The target was antibiotic biosynthesis monooxygenase from Caldilineaceae.

Target sequence: MYASIRKGAVNSESNIAEVVRAIETGAFPILRGIAGFESAYIVRGDNDTFVAISIFADRAAAEASNQLILDWLRQNLGPMLAGPPEVMVGQVMLQA

Starting minibinder: SIEEGLKGFSEQEQEDFYDLLKIMEIPFNYVLKGLPESKKPKFIKDFGERAEKLVNEILGDKKLAKKYFDNQSGFAEYILDIAKELAAN

Every structure and every effect on binding described here was predicted computationally, and none was measured.

The first step was Q72Y, and the predicted result was an improvement in binding. Gln72, on binder helix 5, had rested against target Glu63. Tyrosine kept that contact and also reached target Arg59, while binder Lys22 picked up target Ala60. The broad ring probably covered more of this patch than glutamine could. Q72Y was carried forward.

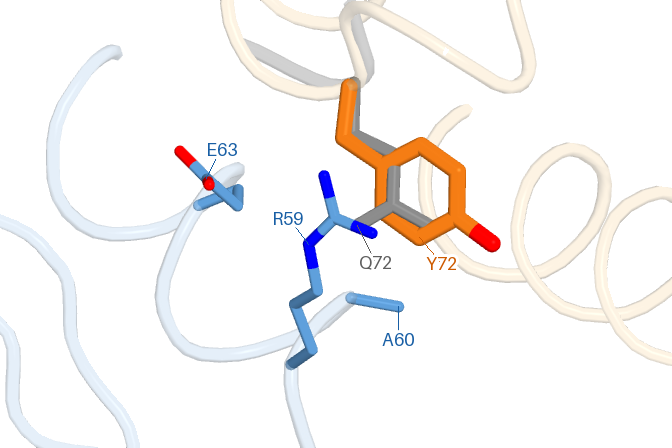
Q72Y beside target Arg59, Ala60 and Glu63, with the old side chain in gray, the new one in orange and target residues in blue. Here and below, any dashes link polar atoms that lie close in one sampled model; some don't hold up in repeat predictions, and the text doesn't count them.

Next came L80T, whose computed effect was unfavorable for binding. Leu80, also on helix 5, had leaned on target Asp71, whereas threonine only grazed target Gln67, Leu68 and Asp71. Binder Ile26 and Pro27 lost Leu68, binder Tyr30 lost its hydrogen bond to Asp71, and binder Asp81 came close to that same negative charge. A short, polar side chain apparently filled the space poorly, so the mutation was dropped.

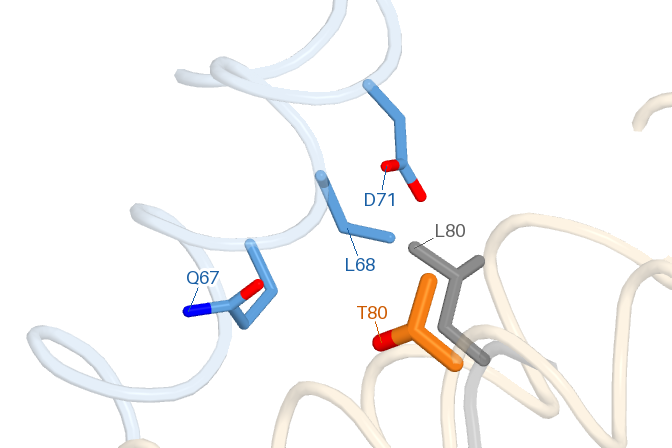
L80T with target Gln67, Leu68 and Asp71.

Binding was then evaluated for P27A + E77D + L80I, which was predicted to help. On helix 2, Ala27 only brushed target Leu68, where proline had packed. On helix 5, Asp77 kept the contact with target Gln67, and Ile80 lay against Gln67 and Leu68 instead of target Asp71. Binder Tyr30 added packing against Asp71 and a hydrogen bond to the backbone of target Trp72, and binder Ile23 reached target Ala64. In exchange, binder Lys22 left target Ala60 and binder Ser73 lost its hydrogen bond to Gln67. Pairing isoleucine with a nonpolar leucine made chemical sense, but no single mutation could be credited. All three joined Q72Y in the best design so far.

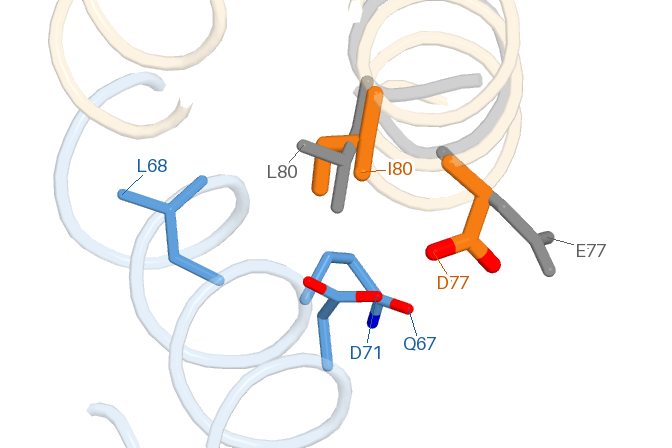
L80I and E77D with target Gln67, Leu68 and Asp71.

With Y30F, the binder's engagement with the target was expected to be impaired. Tyr30, on helix 2, had touched target Ile30, Leu68, Asp71 and Trp72, hydrogen bonding to Asp71 and the Trp72 backbone. Phenylalanine held only Ile30 and Leu68. Packing thinned at binder Ile23, Ile26 and Tyr72, and binder Asp77 and Asp81 sat near the like-charged Asp71. Since only a hydroxyl had been removed, its hydrogen bonds probably helped seat the whole interface. Tyr30 stayed.

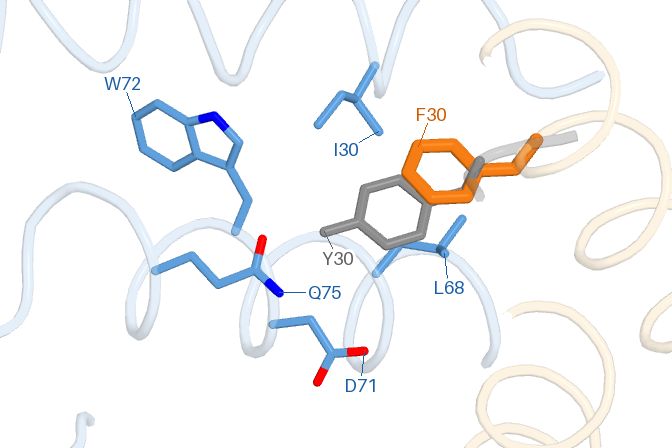
Y30F among target Ile30, Leu68, Asp71, Trp72 and Gln75.

The takeaway for S73E was that predicted binding deteriorated. Glutamate at this helix 5 position met target Gln67 just as serine had, but binder Ala76 lost target Ala64. The longer, charged side chain may have kept the helix from settling as closely, and serine was retained.

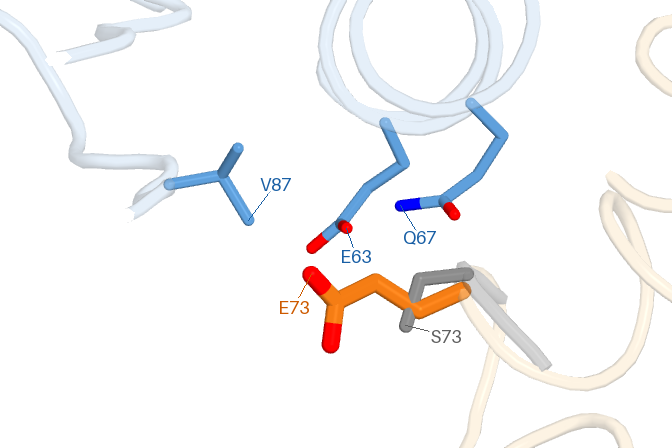
S73E with target Glu63, Gln67 and Val87.

The D19L + Y30N + Y72E variant, modelled with the target, seemed a far weaker binder. Previously, Asp19 on helix 2 had touched target Ala60, binder Tyr72 had covered target Ala60 and Glu63, and binder Tyr30 had supplied its hydrogen bonds. The variant could not be placed reliably, so its contacts were unknown. Losing both rings and putting an acid near Glu63 were plausible problems. The set was discarded.

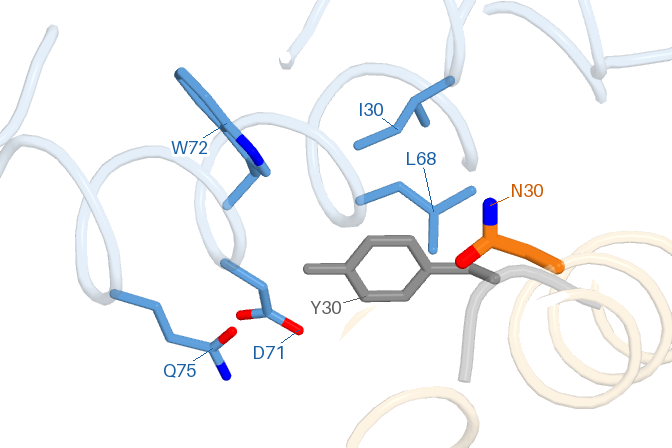
Y30N with target Ile30, Leu68, Asp71, Trp72 and Gln75.

When the binder took on N89Q, the predicted result was essentially no change in binding. This residue sat in the loop at the binder's C terminus, where neither amide made lasting contact with the target. The best design so far kept Asn89.

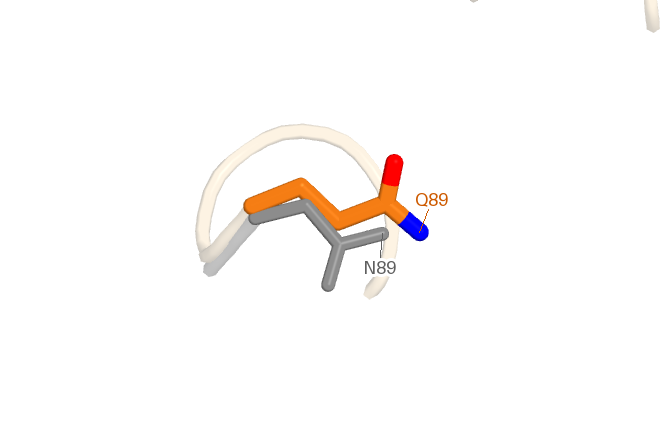
N89Q, with no target residue near enough to draw.

For I26L + Y30M + K84H, the computed effect was strongly unfavorable. Ile26, on helix 2, had nestled among target Ile34, Ala61, Ala64 and Leu68, and leucine lost both alanines. Binder Met30 touched target Leu68 and Asp71 but gave up target Ile30, Trp72 and the hydrogen bonds. On helix 5, His84 replaced lysine's salt bridge to Asp71 with a hydrogen bond, and binder Ile80 gained contact with Asp71. Each mutation removed something, so the blame could not be divided, and none was kept.

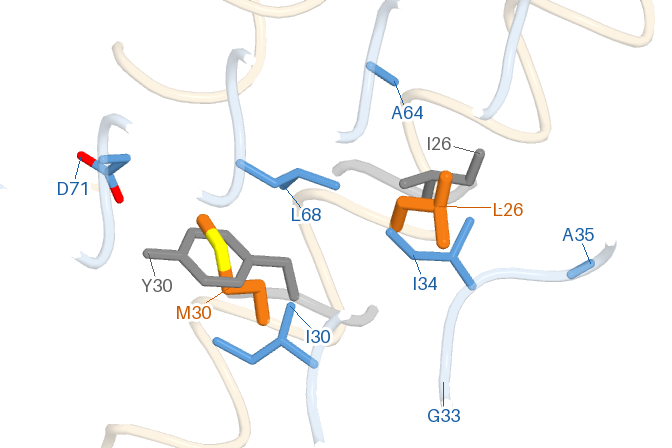
Y30M and I26L with target Ile30, Gly33, Ile34, Ala35, Ala64, Leu68 and Asp71.

The next step tested Q12E, which neither helped nor hurt predicted binding appreciably. Position 12, on helix 2, had no consistent target partner before or after, so the added charge presumably had little to act on. Gln12 remained.

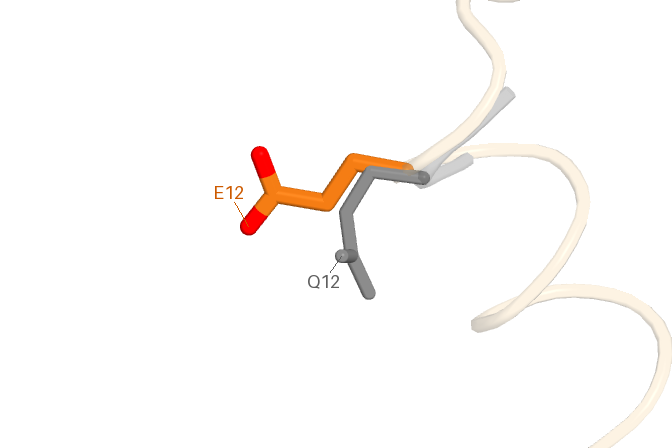
Q12E, with no target residue within drawing range.

With I26S + Y72W + D77Y, engagement was expected to be severely impaired. Binder Ile26 had filled the nonpolar patch around target Ile34 and Leu68, binder Tyr72 had lain over target Ala60 and Glu63, and binder Asp77 had met target Gln67. No trustworthy arrangement emerged for the variant. Small, polar serine seemed a poor match for that patch, although the bulkier rings on helix 5 could also have interfered. All three were dropped.

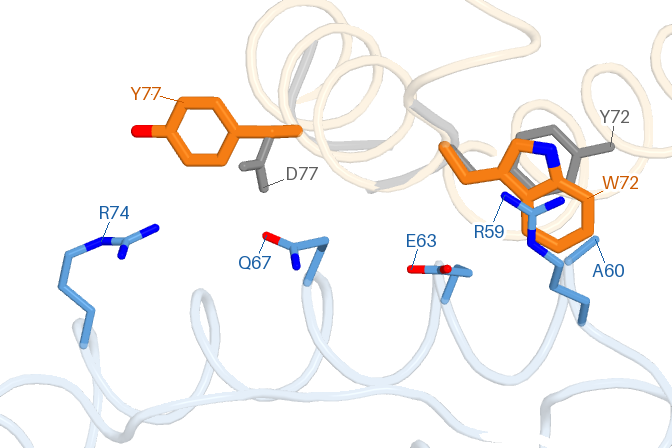
Y72W and D77Y, laid onto the earlier design's pose, with target Arg59, Ala60, Glu63, Gln67 and Arg74.

The short version for N29K was that modelled binding held steady. Although it sat right beside Tyr30 on binder helix 2, neither asparagine nor lysine engaged the target persistently. Consecutive side chains in a helix point about 100 degrees apart, which may explain how neighbors could matter so differently. The mutation was not adopted.

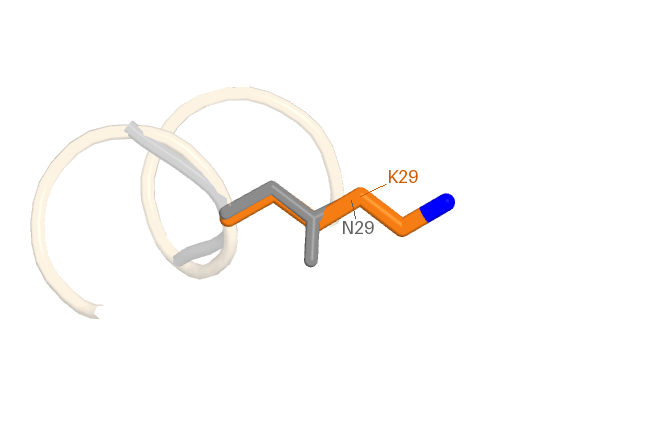
N29K, with no target residue close enough to show.

Modelled in the complex, D19W + K33L + D77Y looked like a much weaker binder. On helix 2, Asp19 had rested on target Ala60 and Lys33 had only skimmed target Pro29, while Asp77 on helix 5 had met target Gln67. The variant's position was too uncertain to read new contacts. Large aromatics replacing short acids might have crowded the interface, but that was only a guess. The best design so far was unchanged.

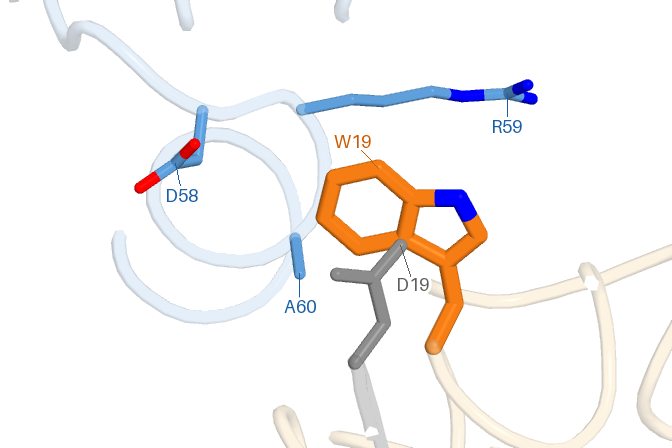
D19W near target Asp58, Arg59 and Ala60.

Giving the binder K84P resulted in a large predicted loss of binding. Lys84 had packed against target Asp71 and formed a salt bridge with it. Proline made no stable contact, and a new touch between binder Ile80 and Asp71 did not compensate. Proline also lacks the backbone NH that a helix uses for hydrogen bonding, so the loss could have reflected strain in helix 5 as well as the missing charge. Lysine stayed.

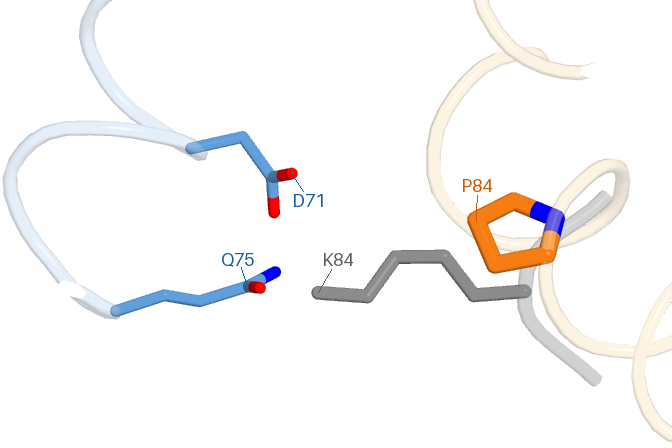
K84P with target Asp71 and Gln75.

For Q12E + Y72S + I80M, the modelled effect was very unfavorable. Binder Glu12 again stayed off the target. Binder Ser72 traded the ring's packing for a hydrogen bond to target Glu63, and binder Met80 added target Asp71 to Gln67 and Leu68. Binder Lys22 regained target Ala60 and binder Tyr30 bonded to the Leu68 backbone, but binder Ile23 and Ala76 lost target Ala64, and binder Ser73 lost Gln67. Because Q12E alone had been neutral, suspicion fell on the other two mutations. None was carried forward.

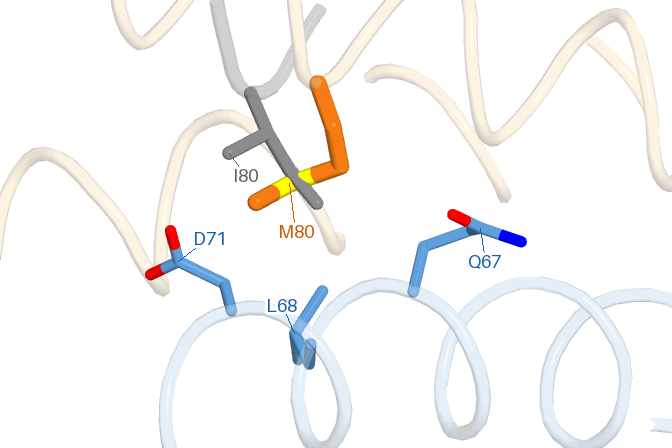
I80M beside target Gln67, Leu68 and Asp71.

Binding was also evaluated for Y30S + F69T + K84A, which was predicted to hurt badly. Binder Ser30 retained only target Leu68, and binder Ala84 no longer reached target Asp71. Position 69, on helix 4, had no regular target contact either way, though shrinking it might have affected the fold. As with Y30F, binder Ile23, Ile26 and Tyr72 lost packing, and binder Asp77 and Asp81 approached Asp71. That target acid had effectively swapped its polar partners for like charges, a likely penalty. The set was rejected.

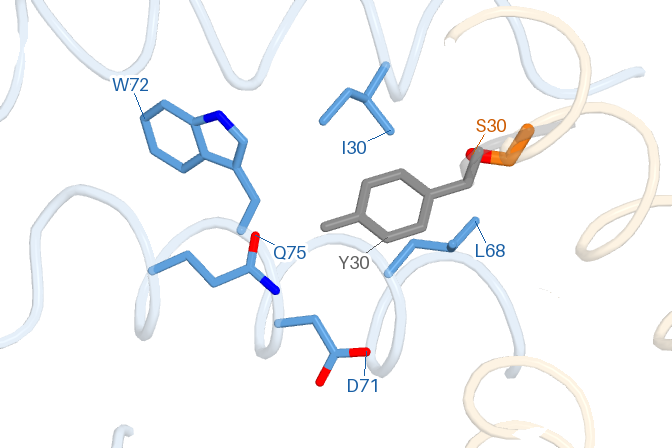
Y30S with target Ile30, Leu68, Asp71, Trp72 and Gln75.

With D19L + Y30L + I80V, engagement was expected to be greatly impaired. Binder Asp19 had contacted target Ala60, binder Tyr30 had bonded to target Asp71 and Trp72, and binder Ile80 had covered target Gln67 and Leu68. The variant had no dependable placement to compare. Leucine's side chain could not reproduce tyrosine's hydrogen bonds, which fitted the Y30F result, but the other mutations may have contributed too. These were also left behind.

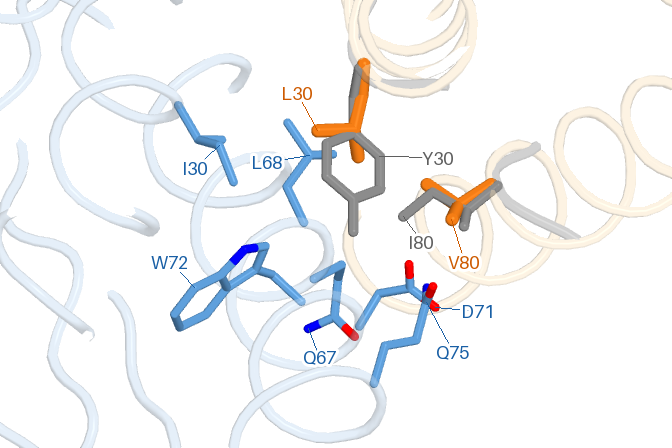
Y30L and I80V, laid onto the earlier design's pose, with target Ile30, Gln67, Leu68, Asp71, Trp72 and Gln75.

The best design overall carried P27A + Q72Y + E77D + L80I. It had a confidently modelled interface and was predicted to bind far better than the start.

Final sequence: SIEEGLKGFSEQEQEDFYDLLKIMEIAFNYVLKGLPESKKPKFIKDFGERAEKLVNEILGDKKLAKKYFDNYSGFADYIIDIAKELAAN

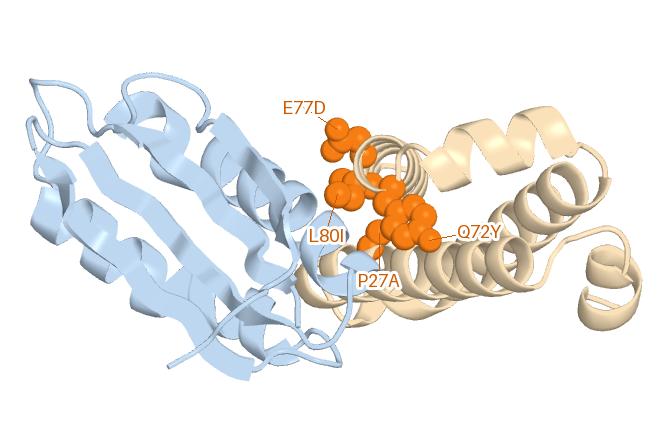
The whole final complex, with the target in pale blue, the binder in pale orange and side chains that differ from the start as orange spheres.

For this target, the predictions favored nonpolar packing from binder helices 2 and 5, combined with polar partners for target Asp71. The clearest preference was tyrosine at binder position 30, packed against target Ile30 and Leu68 and hydrogen bonded to Asp71 and the Trp72 backbone, where even phenylalanine fell short. Tyrosine also beat glutamine at binder position 72, ending up over target Ala60 and Glu63. The favored design had isoleucine at 26 for the patch around target Ile34, isoleucine at 80 against target Gln67 and Leu68, and lysine at 84 for the Asp71 salt bridge, although much of that evidence came from combined mutations. Binder Ile23 and Ala76 added packing on target Ala64, and binder Lys22 formed a salt bridge with target Asp58, but those positions were never varied.

The predictions argued against removing the Tyr30 hydroxyl, or giving the binder threonine at 80, glutamate at 73 or proline at 84. Binder acids close to target Asp71 were a recurring warning sign, and both combinations containing Tyr77 fared very poorly. The mutations tried away from the interface, at binder positions 12, 29 and 89, brought no predicted benefit.